Engineer: The target is a nucleotidyl transferase AbiEii toxin (type IV TA system) from Onygenales: MTTILTIAELSLAATTLARALTACHAEYAIIGGAGVALHAQRFNLTAHPTADIDAIIQPNPARGINADSISRTLRTEFPDQFTSVSQYGVSLPAILLQRGDQPLVVEIELFDVETWPGRPQYDLSRASNARRAVQVGGQTVHVMSVAWLLREKIVTQAQREGSKKEASDILDITCLATIASDRELDCETEEFVRALRRLLEKRPELEESLRRVVKYTNDFERVAECGFAKTKSFKTGQ

The starting minibinder is: MGEKYVYLIAKLLIQVALDEGLTSYEEVKNSEIPEVKEIRENLRELYDESGVPYITYEDLLKVVLEQEKRRRQ

Computed backbone of the complex, before any changes:
Amino acid sequence: MTTILTIAELSLAATTLARALTACHAEYAIIGGAGVALHAQRFNLTAHPTADIDAIIQPNPARGINADSISRTLRTEFPDQFTSVSQYGVSLPAILLQRGDQPLVVEIELFDVETWPGRPQYDLSRASNARRAVQVGGQTVHVMSVAWLLREKIVTQAQREGSKKEASDILDITCLATIASDRELDCETEEFVRALRRLLEKRPELEESLRRVVKYTNDFERVAECGFAKTKSFKTGQ
Amino acid sequence: MGEKYVYLIAKLLIQVALDEGLTSYEEVKNSEIPEVKEIRENLRELYDESGVPYITYEDLLKVVLEQEKRRRQ
Repeated sequence: MTTILTIAELSLAATTLARALTACHAEYAIIGGAGVALHAQRFNLTAHPTADIDAIIQPNPARGINADSISRTLRTEFPDQFTSVSQYGVSLPAILLQRGDQPLVVEIELFDVETWPGRPQYDLSRASNARRAVQVGGQTVHVMSVAWLLREKIVTQAQREGSKKEASDILDITCLATIASDRELDCETEEFVRALRRLLEKRPELEESLRRVVKYTNDFERVAECGFAKTKSFKTGQ
Repeated sequence: MGEKYVYLIAKLLIQVALDEGLTSYEEVKNSEIPEVKEIRENLRELYDESGVPYITYEDLLKVVLEQEKRRRQ
């Protein structure tokens, strides 16, 4: 059972995780719906509700650090703040909070490029400048940038079209596109172009916001390849 | 259920399969060993529900199989 977090609960969960990861000397960045919500809060926007926290862990072999080792360390070294949740004979760490007099268990998922080789974008050594230090209640929490999250969500919604998570991906894209700066999002890969085109086919109302945010070479054919209307994309936005 | 559960269950499946002497994707896919079959069926159901992006079920198992073999060297 997953419980939607209030923004105060998300903030407490995120700072609890950030402090523990910092104490473990783990380089990390929050991603996913929690990352979107933390950015939305910075801009006084309402994000799609989230129930868990996803984060990337940068492997550090010299320290024995990866997503799996940190998952174990959180549960063994911080037992007052973390617990285990189990299904199908496997377990994940979770943040243990209180909602009134009831426990509130916030599942976390920790990823690294070694654990999920199909996601090279999880390699923080190659994407370290895309990570942001966000202040949450006066504490530093590392979150992947708006641009990084937006790119990830655009690609992901196409890859998991038809799933239960597609709708939340699209809501997150809508939020991130409001926050993102003009021309902040690079569209140089064929995978991204196909995902963006598919998104605009499904949700043509997103065209104006995504046109603002996506950086092009400015040629007419590239704009059409992404699925933007040729006559609307260059001058008027009408 | 998140994408990490799918990965961890795939890892469990492969660990159990390797312990039973199964060393190829086809052996894991087709095994009638009860524990292997049970985990495989649970994994399939969860994979289908979770919408795991950018990797097929087959490629996920093949990747995890190679990872676990290397760890046992």

How does it sit?

Analyst: Its first helix lies along the target's strands, around Val90, Leu92 and Phe111. The binder loop carrying Pro53 to Ile55 meets the target's Trp116, Arg119 and Gln159. All structures and effects on binding here are computed predictions, not measurements.

Engineer: What about changing the binder's Met1 to Lys, Lys4 to Met and Tyr5 to Trp?

Analyst: Together they are predicted to boost binding, and they carry forward. In the first helix, Trp5 spreads further across the target's strands and hydrogen-bonds to its Glu107. Met4 gives up a salt bridge to target Asp68 but keeps contact with Leu92 and Phe111. Broader nonpolar coverage plausibly helps.

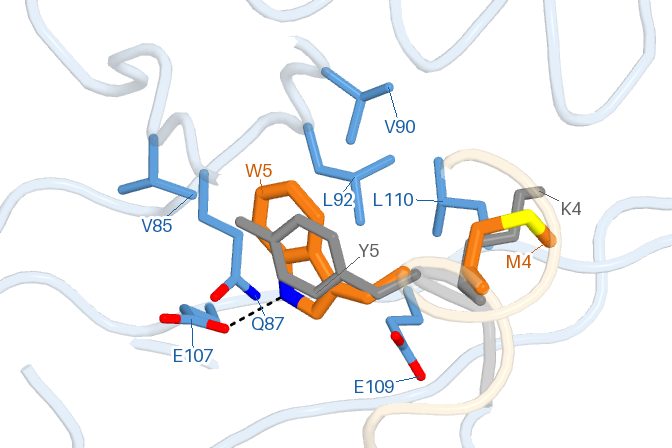
Tyr5 to Trp and Lys4 to Met near target Val90, Leu92 and Glu107, with old side chains gray, new ones orange and target residues blue. Dashes in these pictures mark polar contacts in a single prediction; the text follows the consensus of the predictions, so the two can differ.

Engineer: Ile9 to Leu, Leu12 to Lys, Lys29 to Arg and Gly51 to Ala?

Analyst: This set is predicted to boost binding, making it the best design so far. Lys12, in the first helix, adds a hydrogen bond to the target's Tyr88 backbone, which leucine's side chain cannot make. Loop residue Ala51 settles against target Arg160. Either could contribute.

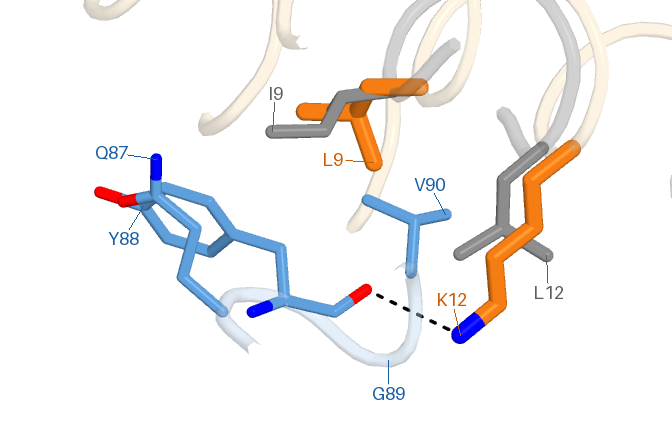
Leu12 to Lys and Ile9 to Leu beside target Tyr88 and Val90.

Engineer: Glu3 to Gly, Glu45 to Arg, Leu46 to Phe and Glu49 to Leu?

Analyst: They are predicted to diminish binding, so they are dropped. Gly3 forfeits the salt bridge to target Arg119 and may loosen the first helix. In the third helix, Phe46 loses leucine's contact with target Tyr88.

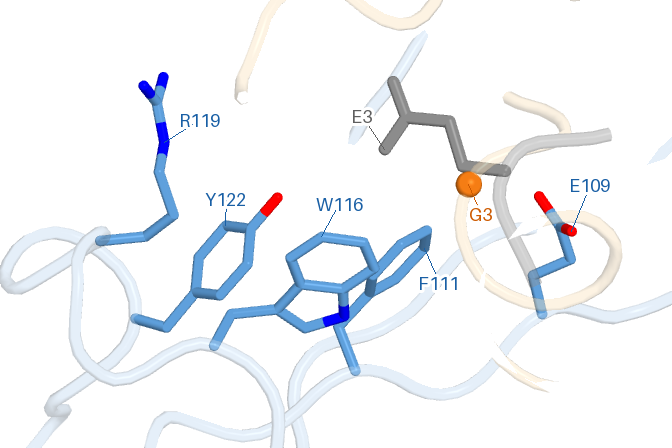
Glu3 to Gly near target Phe111 and Arg119.

Engineer: Pro53 to Ile with Gln67 to Ser?

Analyst: The pair is expected to diminish binding. Ile53 lacks proline's backbone hydrogen bond to target Arg119, and neighboring Tyr54 loses its bonds to target Gln121 and Glu152. Proline's rigidity may hold this loop in shape.

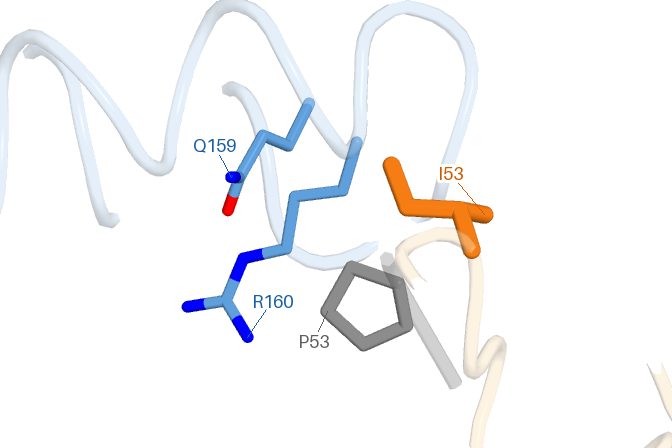
Pro53 to Ile near target Gln159 and Arg160, with the old binder overlaid on the new pose.

Engineer: Leu8 to Met, Glu45 to Pro and Pro53 to Asp?

Analyst: These are predicted to diminish binding sharply. Met8 loses target Leu92, and Asp53 loses the bond to target Arg119. Pro45 has no stable contact, but proline could disrupt the third helix.

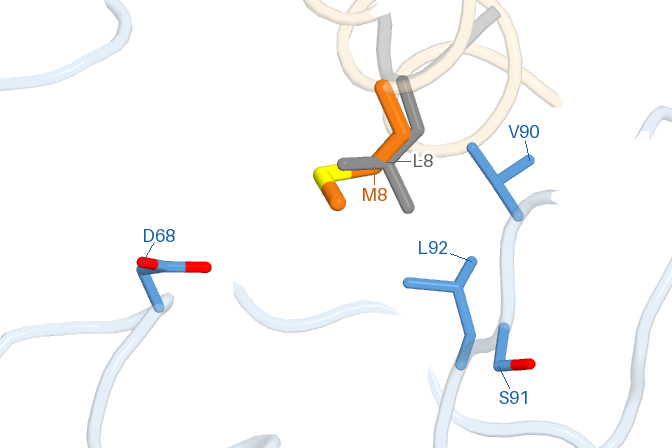
Leu8 to Met beside target Val90 and Leu92.

Engineer: Tyr7 to Asn and Leu9 to Ile?

Analyst: The prediction is that they diminish binding. Tyr7's ring rests against target Thr115 and Trp116, whereas the smaller Asn7 only grazes Trp116. Ile9 keeps contact with target Tyr88, but Lys12's bond there disappears.

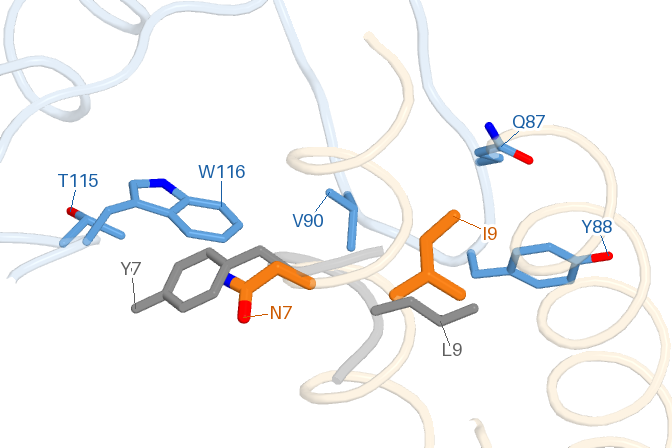
Leu9 to Ile and Tyr7 to Asn near target Tyr88 and Trp116.

Engineer: Lys1 back to Met, with Gln67 to Arg?

Analyst: This pair is predicted to boost binding and joins the best design so far. In the fourth helix, Arg67 hydrogen-bonds to the backbone of target Glu114 and Thr115, where glutamine made only glancing contact. That may outweigh losing Lys1's salt bridge to target Glu107.

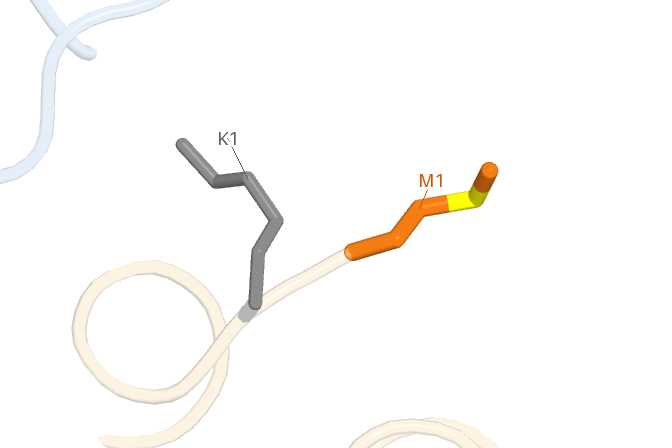
Lys1 to Met, with the old binder overlaid on the new pose and no target residue close enough to draw.

Engineer: Met4 to Lys, Ile55 to Thr and Arg67 to Val?

Analyst: The combination is predicted to diminish binding. Lys4 regains the salt bridge to target Asp68 but leaves Trp116. Thr55 and Val67 both lose contact, probably weakening the hold on the target's Glu114 to Pro117 loop.

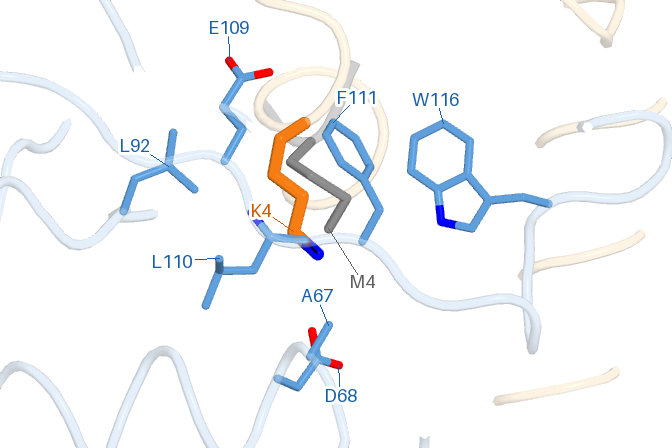
Met4 to Lys near target Asp68, Phe111 and Trp116.

Engineer: Met1 to Lys, Leu8 to Tyr and Tyr54 to Asn?

Analyst: They are modelled to diminish binding. Lys1 gains salt bridges, and Tyr8 hydrogen-bonds to target Asp68. However, Asn54 holds only target Gln159, while tyrosine also engaged Arg119, Gln121, Glu152, Val155 and Thr156. Losing that ring is the likeliest cost.

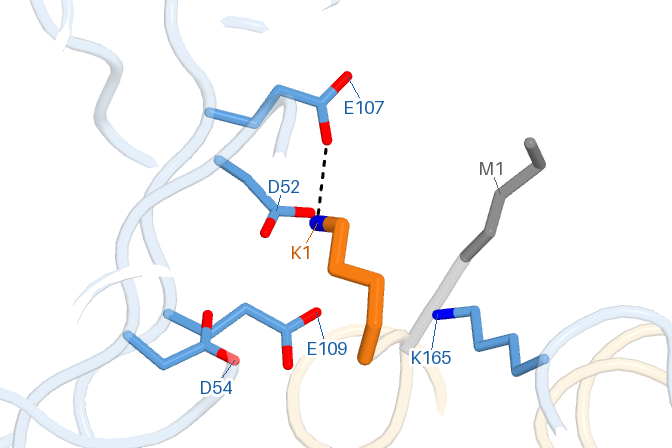
Met1 to Lys near target Asp52 and Glu109, with the old binder overlaid on the new pose.

Engineer: Trp5 to Arg, Leu9 to Val and Ser50 to Val?

Analyst: Here the changes are predicted to diminish binding. Arg5 forms a salt bridge with target Glu107 but abandons Val85, Ser86, Val90 and Ser91. Charge pairing seems a poor substitute for tryptophan's broad face, though Val9 and Val50 could share responsibility.

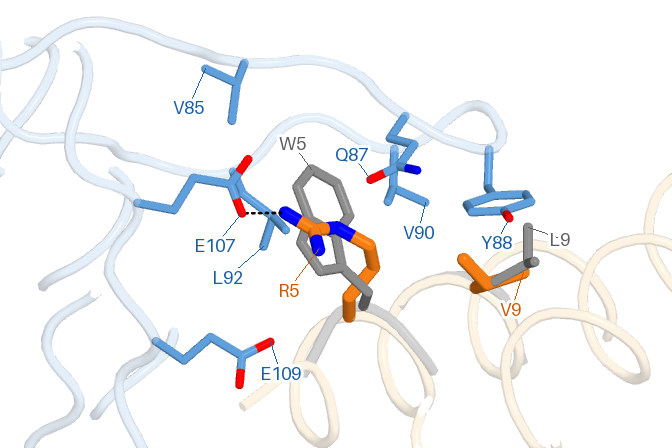
Trp5 to Arg and Leu9 to Val near target Val85, Tyr88 and Glu107.

Engineer: Trp5 to Ser, Tyr7 to His, Lys12 to His and Pro53 to Asp?

Analyst: These are predicted to diminish binding greatly. No reliable placement of the binder emerges, so its new contacts are unknown. Replacing interface residues in both the first helix and the loop may remove too much support.

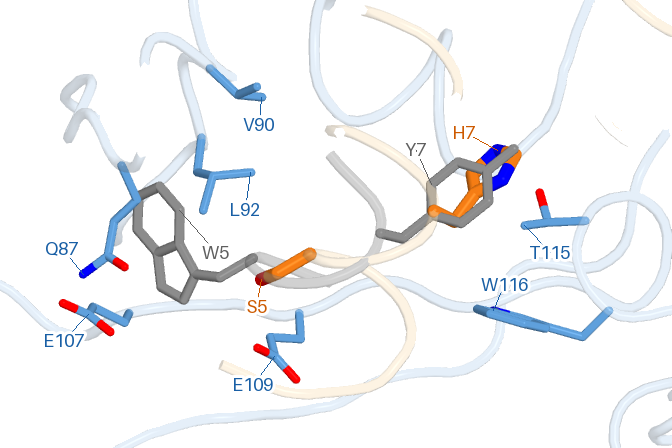
Trp5 to Ser and Tyr7 to His, shown with target Leu92, Glu107 and Trp116.

Engineer: Leu9 to Phe and Arg67 to Lys?

Analyst: The two are expected to diminish binding markedly. Lys67 keeps the bond to target Glu114 but loses Thr115, suggesting arginine's branched tip matters beyond its charge. Phe9 adds contacts, while binder Leu46 loses target Tyr88. These shifts don't fully explain so large a drop.

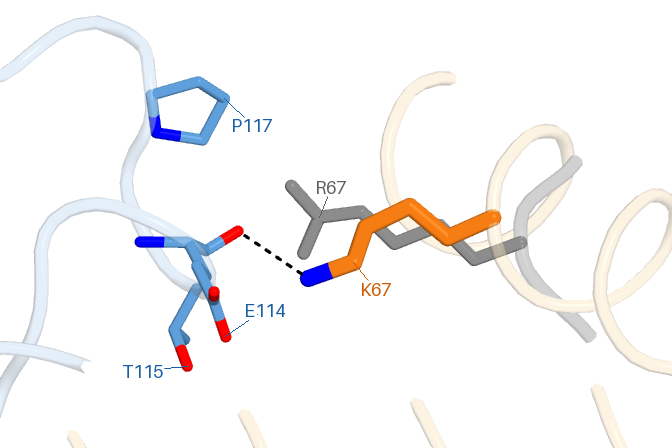
Arg67 to Lys beside target Glu114, Thr115 and Pro117.

Engineer: Met1 to Trp, Met4 to Phe and Lys12 to Leu?

Analyst: Together they are predicted to diminish binding severely. Trp1 loses the backbone bond to target Lys165, Phe4 the one to Glu109, and Leu12 the bond to Tyr88. Bulky rings may prevent the first helix from seating.

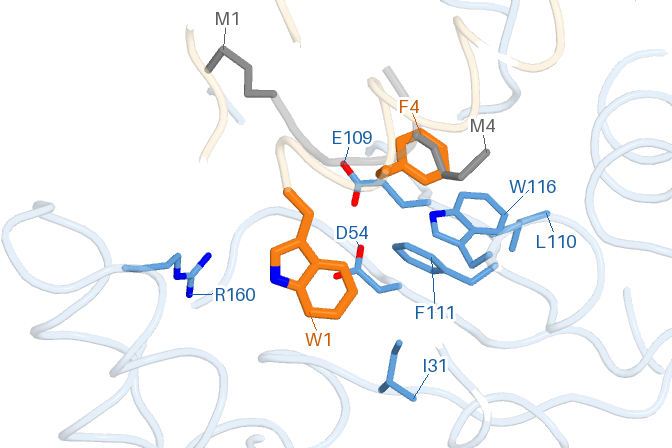
Met4 to Phe and Met1 to Trp near target Glu109, Phe111 and Arg160.

Engineer: Ser50 to Tyr and Ala51 to Ile?

Analyst: This design is predicted to diminish binding. Tyr50, ending the third helix, meets target Lys165, while Ile51 trades Lys165 for Ser163. The contacts offer no clear explanation, though crowding is possible.

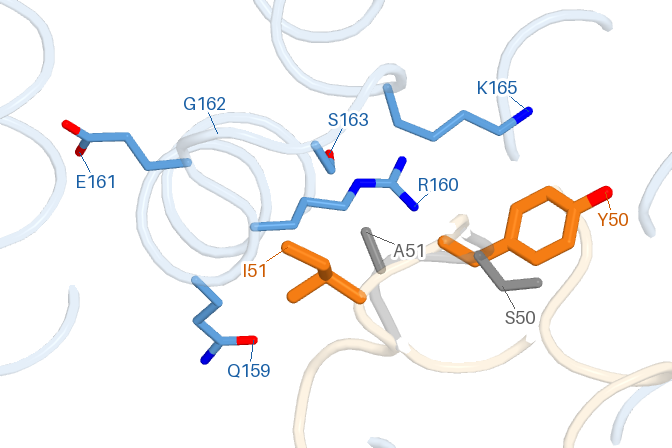
Ala51 to Ile and Ser50 to Tyr near target Arg160, Ser163 and Lys165.

Engineer: Met1 to Glu, Glu3 to Tyr, Ala51 to Val and Tyr54 to Asp?

Analyst: The set is computed to diminish binding substantially. Asp54 exchanges tyrosine's network for a salt bridge to target Arg119, which Tyr3 no longer pairs with. Glu1 pairs with target Arg160 but approaches the target's Asp54, risking repulsion.

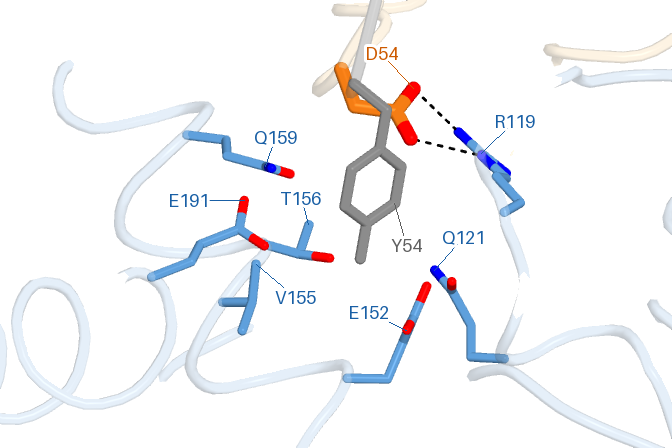
Tyr54 to Asp among target Arg119, Gln121, Glu152 and Gln159.

Engineer: Asn42 to Val, Ser50 to Tyr, Ala51 to Glu and Tyr54 to Pro?

Analyst: These are predicted to diminish binding steeply. Val42 still meets target Tyr88, but Pro54 has no lasting contact and Glu51 leaves target Arg160 and Lys165. The loop appears to disengage.

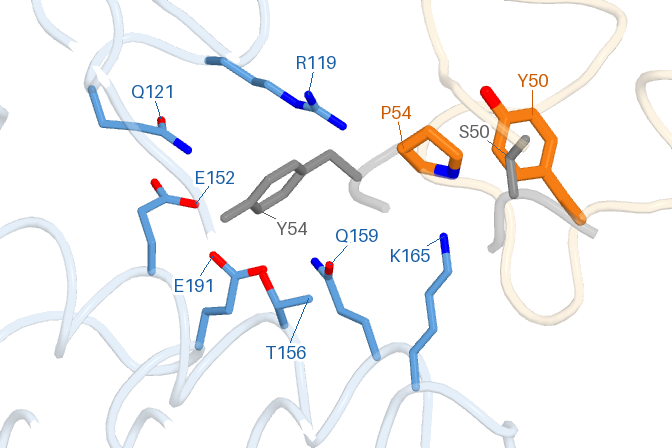
Tyr54 to Pro and Ser50 to Tyr, shown with target Glu152, Gln159 and Lys165.

Engineer: Which design comes out best overall?

Analyst: The one carrying Met4, Trp5, Leu9, Lys12, Arg29, Ala51 and Arg67. Its interface is confidently modelled, and it is predicted to bind far better than the start: MGEMWVYLLAKKLIQVALDEGLTSYEEVRNSEIPEVKEIRENLRELYDESAVPYITYEDLLKVVLEREKRRRQ

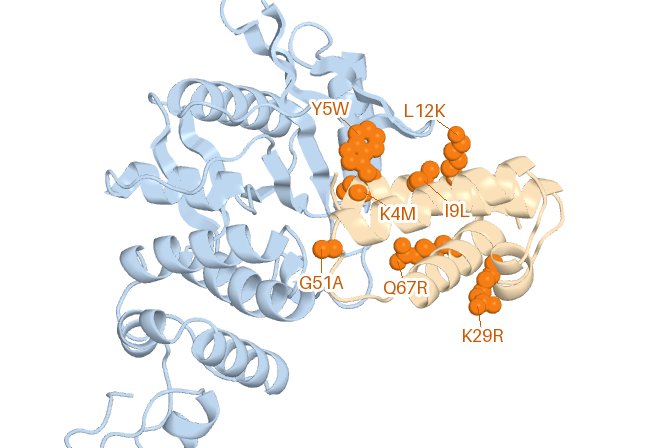
The final complex, target pale blue and binder pale orange, with side chains that differ from the start as orange spheres.

Engineer: What does this target want from a binder?

Analyst: No change is isolated, so credit is inferred. Against the target's strands, the predictions favor broad, aromatic Trp5, flexible Met4 and nonpolar Leu8. At the target's Tyr88, they favor Leu9 for packing and Lys12 for hydrogen bonding. Around its Trp116, they favor Tyr7 and Ile55, with Arg67 reaching the nearby backbone and Glu3 pairing with target Arg119. The binder's loop does best with small Ala51, rigid Pro53 and Tyr54, which supplies both a ring and a hydroxyl.

The predictions disfavor bulky rings at binder positions 1, 4 and 9, larger residues at 50 and 51, and trading Trp5 or Tyr54 for a salt bridge.